A nanobody against an AraC/XylS-type helix-turn-helix protein

The surface this nanobody covers is a patch of helices and adjoining loops, where aromatic side chains lie among acidic and basic ones. It belongs to an AraC/XylS-type helix-turn-helix domain protein from Alphaproteobacteria. All structures here are computed, and changes in binding are judged from those models rather than by experiment.

Target sequence: MNSPTSLLPDIEDLMPDVERAQQYIGAHLDDAMTVGDVAAAAGVAHRTLYKHFHDTRGTSPMRYARDCRFAEVREALLQACPQDTVTTIAVQWGFCHLGRFSVEYRRRYGERPSETLRRGCPA

Starting nanobody: QVQLQESGGGLVQAGGSLRLSCAASGSISYGHNMGWYRQAPGKQRELVAVINFVDTSYADSVKGRFTISRDNAKNTVYLQMDSLRPEDTAVYYCNAFRIGRSGQDYWGQGTQVTVSS

The two are predicted to dock like this:
């Protein structure tokens, strides 16, 4: 007897190496990271990593890492202390071109990083 | 904690269209990717489409026929399925994935789509 609710959906053929890659990425978001590092942590060749990541998550490993860094920056902006700035928070998460960062942040979130910061730390 | 509820499945003839909806309860933050997966009888679950904010990605088998979109005001993601084929027959699952340091998947219970020839 088949019951979809008793069998949680998963992508088991691709899950273990993508899972290892995602765990590695999540643990190293505030550090330098190469696709070689991620592939080694996943235990697969670069081509296999890209294919499995695409088939499982619809993105590339390094684009996923960048997306994670934006999410962490936004959380940090929302919980900022009064002495924090957009610059100090963005640099902590590896963004070194702040003009490009701000443009992409606004594209993703519909507001500038400074506007998010203000809501987390009202004047 | 996110709970997902799919709707819009059913029986349709080949060449027809369906629109799936996934209403999220709980807080969907900007830190979640939303997606649709499907599982046909005897096959493994596969990605159909994913959307994060403005970026979308599709499985090759559905490009040009399916469109994912979302309505942030209604906390809902949609899958418009056009030019349906019998091989699109599957249970379709909504997924939310929290990206970041601690990624976490949330799944709906699925909605059946059946495409008759």
């Amino acid at each position: 007897m088949n019951s979809p609710t008793s069998l949680l959906p998963d992508i088991e053929d691709l899950m273990p190496d993508v899972e290892r890659a995602q765990q590695y990425i999540g643990a190293h978001l505030d550090d330098a990271m190469t696709v070689g590092d991620v592939a080694a942590a996943a235990g697969v060749a670069h081509r296999t990593l890209y294919k499995h990541f695409h088939d499982t998550r619809g993105t590339s490993p390094m684009r996923y890492a960048r997306d994670c860094r934006f999410a962490e920056v936004r959380e940090a902006l929302l919980q900022a202390c009064p002495q924090d700035t957009v610059t100090t928070i963005a640099v902590q998460w590896g963004f070194c071109h702040l003009g490009r960062f701000s443009v992409e942040y606004r594209r993703r979130y519909g507001e500038r990083p400074s506007e998010t910061l203000r809501r987390g730390c009202p004047a | 904690q996110v709970q997902l509820q799919e709707s819009g499945g059913g029986l349709v003839q080949a060449g027809g269209s369906l629109r799936l909806s996934c209403a999220a309860s709980g807080s969907i933050s900007y830190g979640h990717n939303m997606g649709w997966y499907r599982q046909a009888p005897g096959k493994q679950r596969e990605l159909v489409a994913v959307i994060n904010f403005v970026d979308t990605s599709y499985a090759d088998s559905v490009k040009g026929r399916f469109t994912i979109s979302r309505d942030n005001a209604k906390n809902t993601v949609y899958l418009q399925m056009d030019s349906l084929r019998p091989e699109d027959t599957a249970v379709y699952y909504c997924n939310a994935f929290r990206i970041g340091r601690s990624g976490q998947d949330y799944w709906g219970q699925g909605t059946q789509v059946t495409v008759s020839s």

Residues are numbered sequentially along each chain, not by an antibody scheme. The nanobody meets the target with its three variable loops, CDR1 to CDR3, and part of its framework. Each round mutates the incumbent, the best binder so far, and is compared with it.

1. What follows from valine 50 to tyrosine, serine 57 to aspartate and aspartate 105 to leucine together? In CDR2, Val50 grazes the target's Arg57 and Gly58, and Ser57 hydrogen-bonds to the backbone of that glycine. In CDR3, Asp105 forms a salt bridge with the target's Arg57. The set is predicted to be severely damaging. No reliable bound arrangement emerges, so added bulk, new charge and the lost salt bridge all remain suspects.

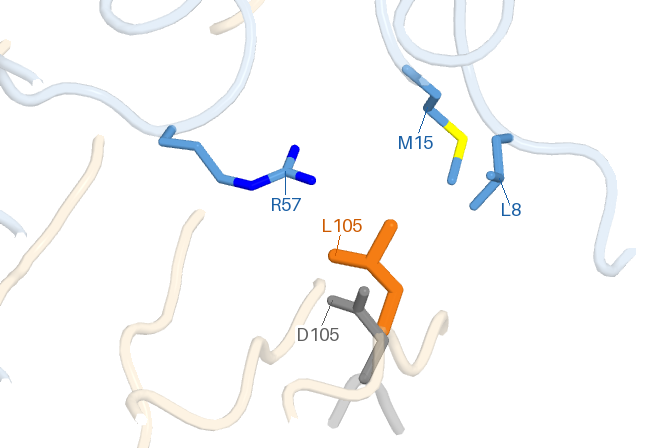
Aspartate 105 to leucine near the target's Leu8, Met15 and Arg57, with the old side chain gray, the new one orange and target residues blue. Throughout, dashed lines are the polar contacts of just the one model drawn; only those that persist from model to model count as bonds in the text.

2. How does aspartate 105 to glutamate fare alone? It lengthens the CDR3 side chain paired with the target's Arg57 by one carbon. The predicted effect is negative. Glu105 still makes the salt bridge, so the contacts do not explain the loss.

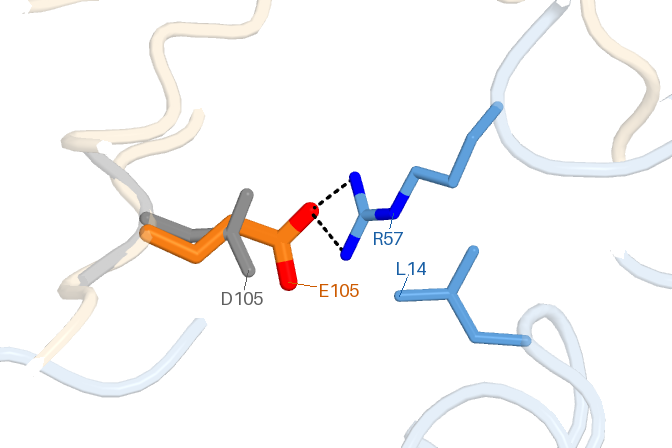
Aspartate 105 to glutamate, with the target's Leu14 and Arg57.

3. What about phenylalanine 53 to glycine, serine 57 to glycine and isoleucine 99 to leucine? In CDR2, Phe53 rests against the target's Arg108 and Tyr109, and Ser57 holds its Gly58. Ile99, in CDR3, lies on the target's Tyr64, Asp67 and Ala71. The combination is predicted to be damaging. Neither glycine keeps a lasting contact, while Leu99 trades the target's Ala71 for Cys68. Stripping side chains from CDR2 may cost useful surface, though no mutation is isolated.

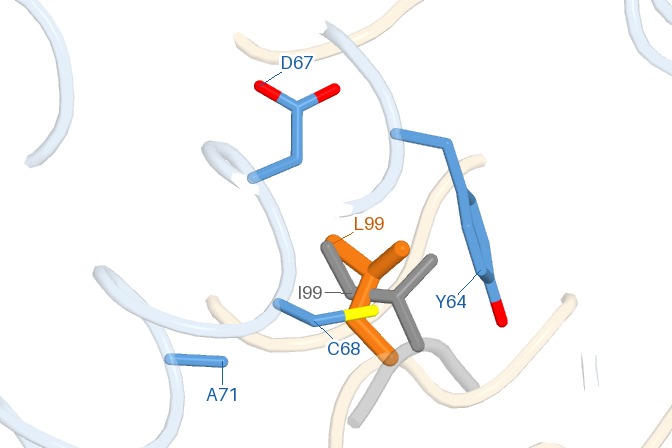
Isoleucine 99 to leucine, with the target's Tyr64, Asp67, Cys68 and Ala71.

4. And if serine 57 to glycine and isoleucine 99 to leucine come with phenylalanine 97 to leucine? Ser57 and Ile99 start as before, and Phe97 in CDR3 spans the target's Gln22, Arg57 and Tyr64. This set is predicted to be tolerated, with no real gain, and the incumbent stays. Leu97 keeps only the target's Arg57, and the other two mutations behave as in round 3. The comparison suggests that removing Phe53 is the main cost there, although position 97 also differs.

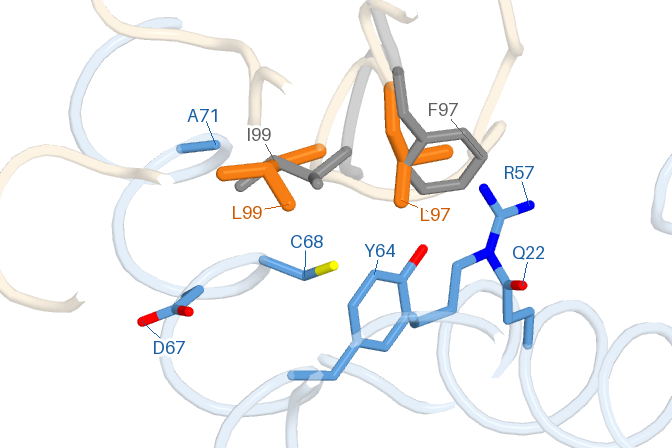
Isoleucine 99 to leucine and phenylalanine 97 to leucine, with the target's Gln22, Arg57, Tyr64 and Cys68.

5. What does tyrosine 30 to lysine do? Tyr30, in CDR1, leans on the target's Tyr109. The mutation is predicted to be damaging. Lys30 keeps that contact and adds a hydrogen bond to the same residue's backbone, while the binder's Arg101 stops pressing against the target's Glu72. That distant change may matter, but the local contacts offer no explanation.

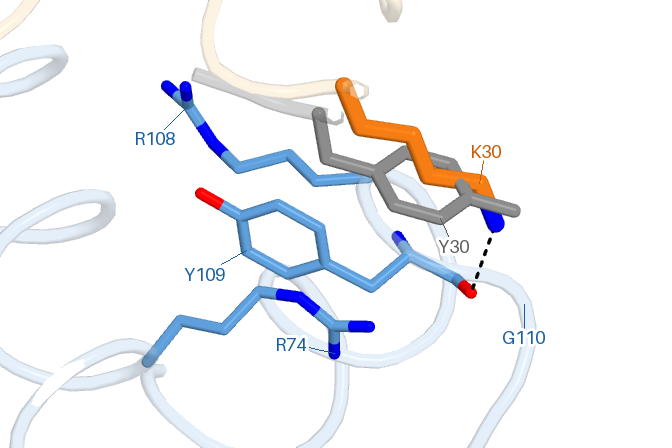
Tyrosine 30 to lysine, with the target's Arg74, Arg108, Tyr109 and Gly110.

6. How do phenylalanine 53 to arginine, aspartate 55 to tryptophan and arginine 101 to leucine combine? In CDR2, Phe53 covers the target's Arg108 and Tyr109, and Asp55 brushes its Arg63. Arg101, in CDR3, meets the target's Glu72 and Trp93. The predicted effect is neutral, so none is kept. Arg53 retains only the target's Arg108. Trp55 spreads over the target's Gly58, Thr59 and Arg63 and hydrogen-bonds to Asp67. Leu101 exchanges the target's Trp93 for Gly26, preserving a backbone hydrogen bond to Glu72. Gains and losses may cancel.

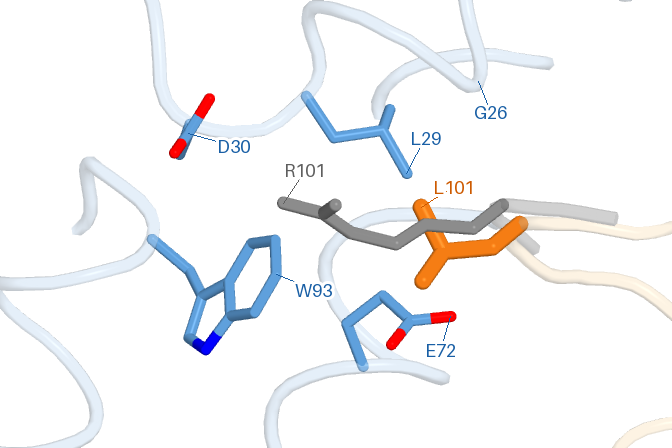
Arginine 101 to leucine, with the target's Gly26, Glu72 and Trp93.

7. What comes of glycine 31 to serine? This CDR1 glycine has no lasting contact with the target. The mutation is predicted to be advantageous, and Ser31 joins the incumbent. It only skims the target's Ala71, but the binder's Ile99 now reaches Cys68, and framework residues gain contacts with the target's Leu8 and Ile11. Serine is less flexible than glycine, so it may steady the loop and help the nanobody settle.

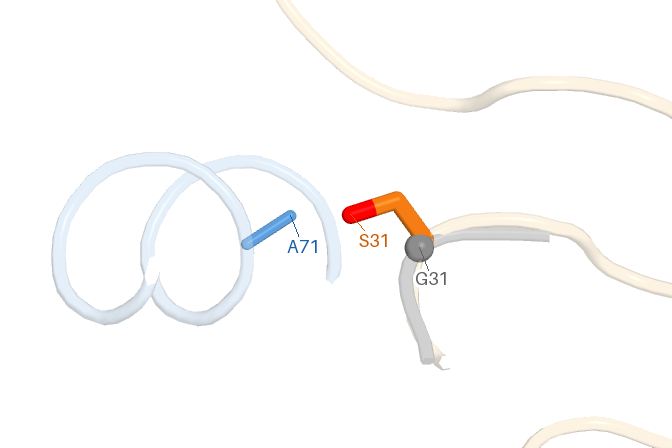
Glycine 31 to serine, with the target's Ala71.

8. Does asparagine 33 to glutamate make a difference? Asn33, also in CDR1, has no persistent partner on the target. The new charge is predicted to be tolerated, without benefit, and is not kept. Glu33 comes just within reach of the target's Arg57 but forms no salt bridge, so any attraction is probably weak.

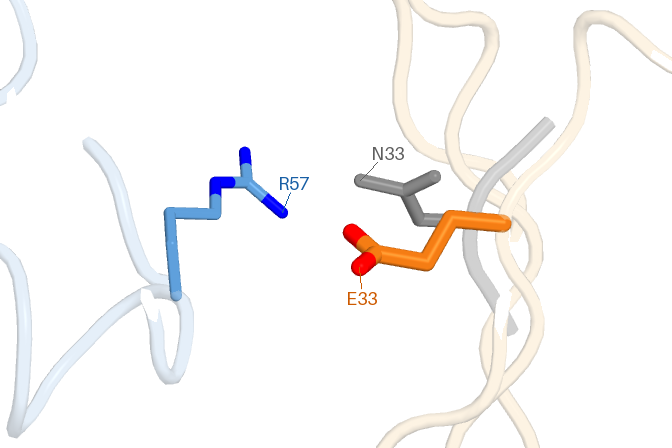
Asparagine 33 to glutamate, with the target's Arg57.

9. What happens with aspartate 55 to serine? In the current incumbent, this CDR2 aspartate forms a salt bridge with the target's Arg107. Predicted binding is essentially unchanged, and the incumbent stands. Ser55 loses hold of the target, while its neighbor Val54 settles against the target's Arg108. The bridge seems to be worth little, as is common for ion pairs that compete with water.

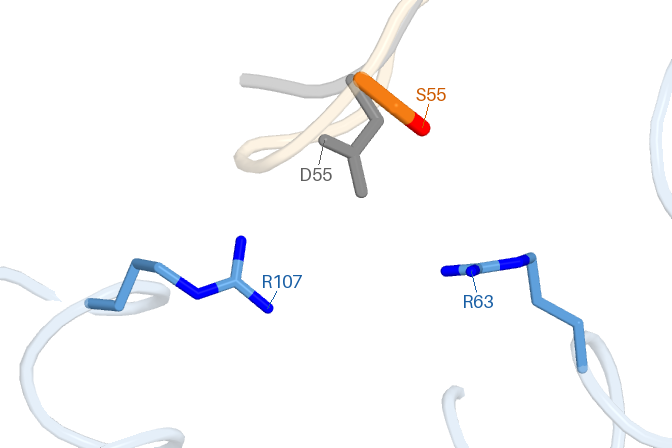
Aspartate 55 to serine, with the target's Arg63 and Arg107.

10. How does glycine 100 to aspartate turn out? Gly100, in CDR3, lightly borders the target's Gly26, Leu29, Tyr64, Cys68 and Glu72. Here the predicted effect is negative. Asp100 makes only glancing contacts, and the binder's Ile99 loses the target's Ala71. The spot may be too confined for a side chain, and an acid beside the target's Glu72 could add repulsion.

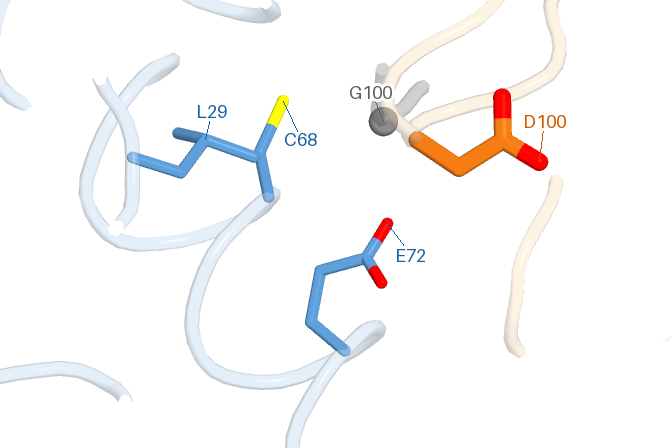
Glycine 100 to aspartate, with the target's Leu29, Cys68 and Glu72.

11. What results from tyrosine 30 to arginine, asparagine 33 to glutamate and aspartate 55 to tyrosine? Tyr30 lies against the target's Tyr109, Asn33 is unengaged, and Asp55 pairs with the target's Arg107. Together they are predicted to be advantageous, and all three carry forward. Arg30 stays on the target's Tyr109 and hydrogen-bonds to the backbone of Arg108. Tyr55 lies across the target's Thr59 and Arg63 and hydrogen-bonds to Asp67, combining a broad ring with a polar tip. Glu33 sits near that same aspartate, an unfavorable pairing of like charges. Since Glu33 alone is neutral, the other two are likelier contributors, but their shares are unknown.

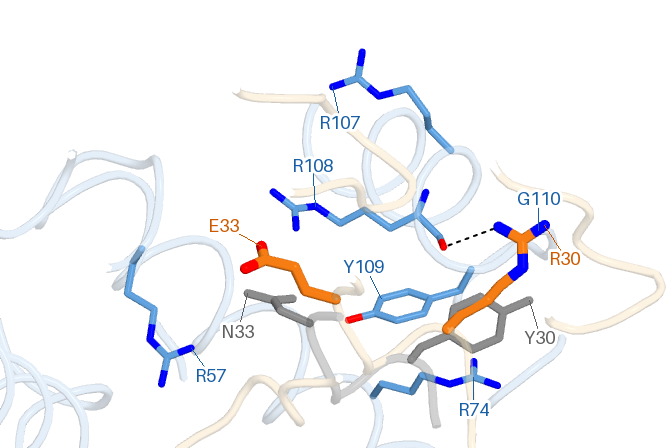
Tyrosine 30 to arginine and asparagine 33 to glutamate, with the target's Arg57, Arg107, Arg108 and Tyr109.

12. What does isoleucine 99 to leucine do by itself? Ile99 now touches the target's Asp67 and Cys68. The predicted effect is positive, giving a new incumbent. Leu99 keeps both contacts and adds the target's Tyr64. Ser31 now rests on the target's Ala71 and hydrogen-bonds to Tyr109, while Arg101 gives up a salt bridge with the target's Glu72 and bonds to the backbone of Ala27. Leucine branches farther from the main chain than isoleucine, which may let it fit this helix more closely.

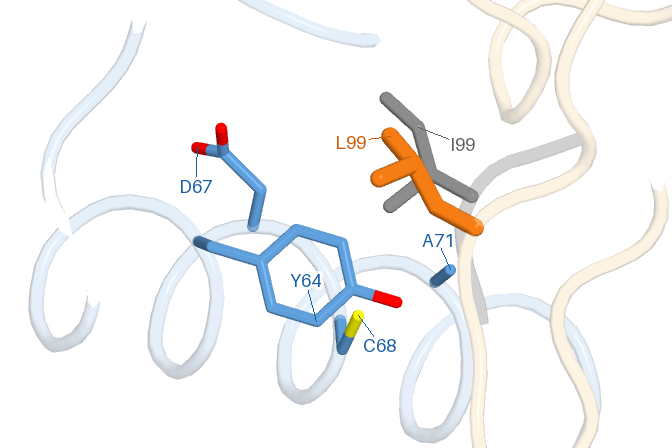
Isoleucine 99 to leucine, with the target's Tyr64, Asp67, Cys68 and Ala71.

13. How does phenylalanine 97 to isoleucine compare? The CDR3 ring contacts the target's Arg57 and Tyr64. Replacing it is predicted to be damaging. Ile97 keeps the tyrosine but loses the arginine. Leucine, in the tolerated set of round 4, keeps the arginine instead, so reaching that residue may be what counts.

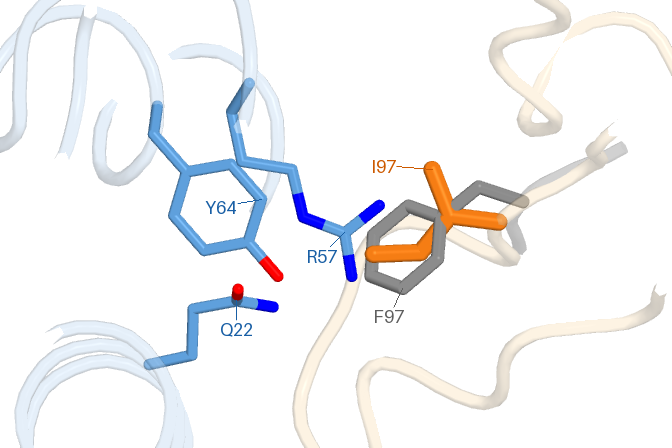
Phenylalanine 97 to isoleucine, with the target's Gln22, Arg57 and Tyr64.

14. What of serine 31 to arginine, leucine 99 to methionine and arginine 101 to histidine? Ser31 engages the target's Ala71 and Tyr109, and Leu99 its Tyr64, Asp67 and Cys68. Arg101 touches the target's Gly26, Ala27, Leu29, Glu72 and Trp93, and forms a salt bridge with its Asp30. The predicted effect is strongly negative. Arg31 gains a salt bridge with the target's Glu72 but loses the bond to Tyr109. Met99 retains only the target's Asp67, and His101 only Glu72. A new ion pair apparently cannot replace so much close fit, though blame cannot be divided.

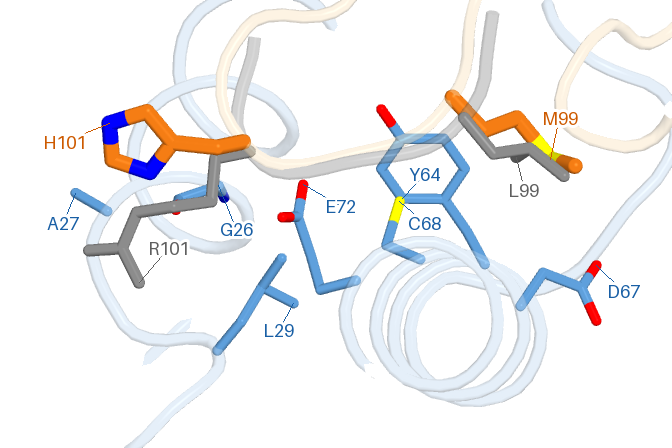
Arginine 101 to histidine and leucine 99 to methionine, with the target's Gly26, Tyr64, Asp67, Cys68 and Glu72.

15. Where do serine 31 to glycine, tyrosine 55 to glutamate and leucine 99 to isoleucine lead? Ser31 and Leu99 begin with the contacts just described, and Tyr55 engages the target's Thr59, Arg63 and Asp67. The trio is predicted to be highly damaging. Gly31 disengages, Ile99 loses the target's Tyr64, and Glu55 has only a salt bridge with the target's Arg63. Two of these mutations reverse earlier gains, so the loss cannot be pinned on the glutamate.

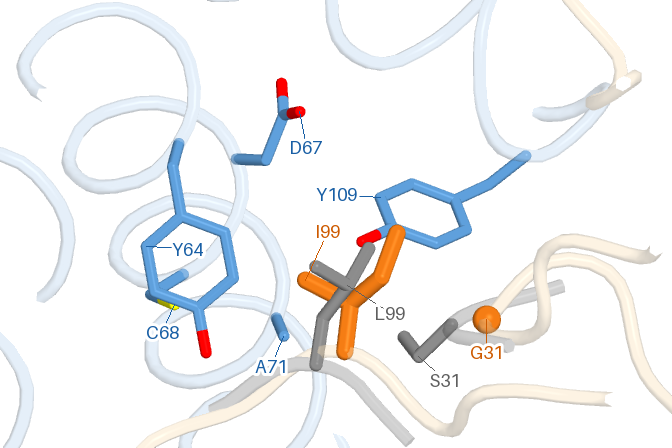
Leucine 99 to isoleucine and serine 31 to glycine, with the target's Tyr64, Cys68, Ala71 and Tyr109.

16. What is the effect of glycine 100 to tyrosine? Gly100 now skims the target's Leu29, Cys68, Ala71 and Glu72. This mutation is predicted to be very damaging. Tyr100 lies against the target's Glu72 and Glu75, but Ser31 loses both its partners and Leu99 leaves the target's Cys68. With aspartate also unfavorable, the likely reason is that a side chain here disturbs the seating of CDR3, through crowding or backbone strain.

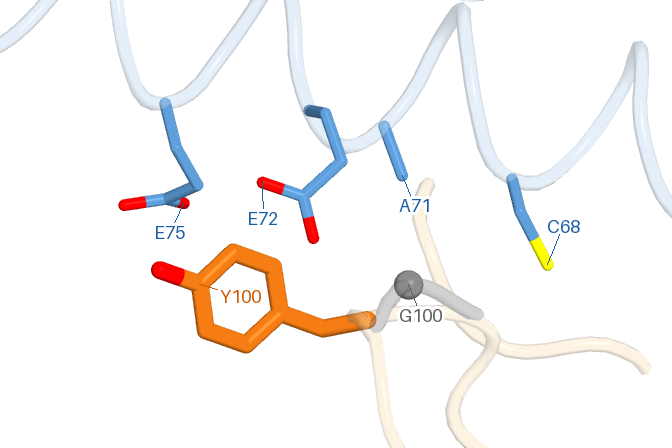
Glycine 100 to tyrosine, with the target's Cys68, Ala71, Glu72 and Glu75.

17. And arginine 101 to glutamine? Arg101 has the wide reach seen in round 14, including the salt bridge with the target's Asp30. The swap is predicted to be tolerated, though no improvement, so arginine stays. Gln101 loses the target's Ala27, Leu29 and Asp30, but still touches Gly26 and Trp93 and keeps its backbone hydrogen bond to Glu72. The positive charge therefore appears dispensable.

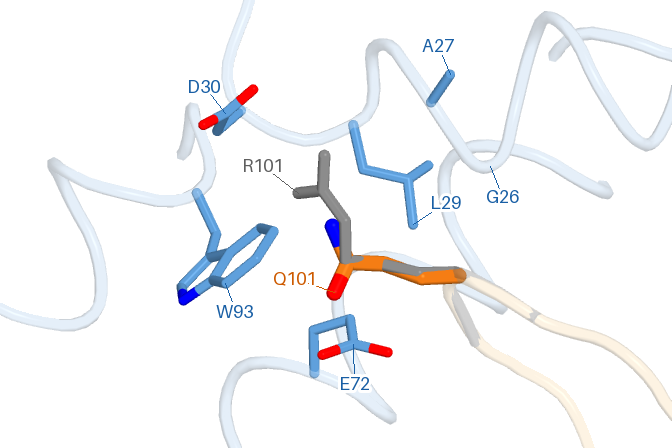
Arginine 101 to glutamine, with the target's Gly26, Asp30, Glu72 and Trp93.

18. How do asparagine 52 to aspartate, phenylalanine 97 to leucine and leucine 99 to tyrosine fare? Asn52, in CDR2, just reaches the target's Asp67. Phe97 meets the target's Arg57 and Tyr64, and Leu99 its Tyr64, Asp67 and Cys68. The predicted effect is heavily negative. The model cannot place this variant reliably, leaving no contacts to interpret. Repulsion from the target's Asp67 and crowding at position 99 are plausible causes, but neither is tested alone.

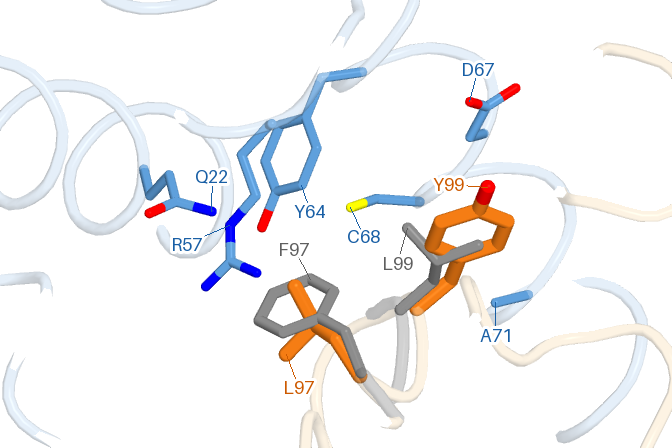
Leucine 99 to tyrosine and phenylalanine 97 to leucine, laid onto the earlier design's pose, with the target's Arg57, Tyr64, Asp67 and Cys68.

The best design overall is the incumbent from round 12. It carries tyrosine 30 to arginine, glycine 31 to serine, asparagine 33 to glutamate, aspartate 55 to tyrosine and isoleucine 99 to leucine. It is predicted to bind far better than the starting nanobody, with a confidently modelled interface.

Final nanobody: QVQLQESGGGLVQAGGSLRLSCAASGSISRSHEMGWYRQAPGKQRELVAVINFVYTSYADSVKGRFTISRDNAKNTVYLQMDSLRPEDTAVYYCNAFRLGRSGQDYWGQGTQVTVSS

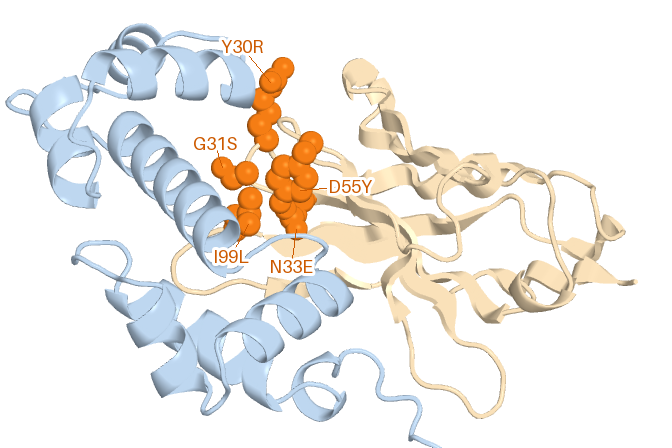
The whole final complex, with the target pale blue, the binder pale orange and side chains that differ from the start as orange spheres.

The predictions favor a close fit of CDR3 against the target helix running from Tyr64 to Glu72. That means leucine at binder position 99, glycine at 100, and a phenylalanine at 97 that reaches the target's Arg57 as well as Tyr64. Position 105 prefers aspartate to glutamate for its salt bridge with that arginine. Position 101 accepts arginine or glutamine, both of which touch the target's Trp93 and bond to Glu72 through their backbone.

In CDR1, the predictions favor a small polar serine at 31, beside the target's Ala71 and Tyr109. Arg30 and Tyr55 add contact surface and hydrogen bonds, though they are supported only as a set with Glu33, which shows no benefit alone. Position 53 probably needs a substantial side chain against the target's Arg108.

The changes to avoid, on these predictions, are a side chain at 100, isoleucine at 97, lysine at 30 and, less certainly, methionine or tyrosine at 99. An extra salt bridge or hydrogen bond is no guarantee of gain on this surface, especially when it comes at the expense of close fit.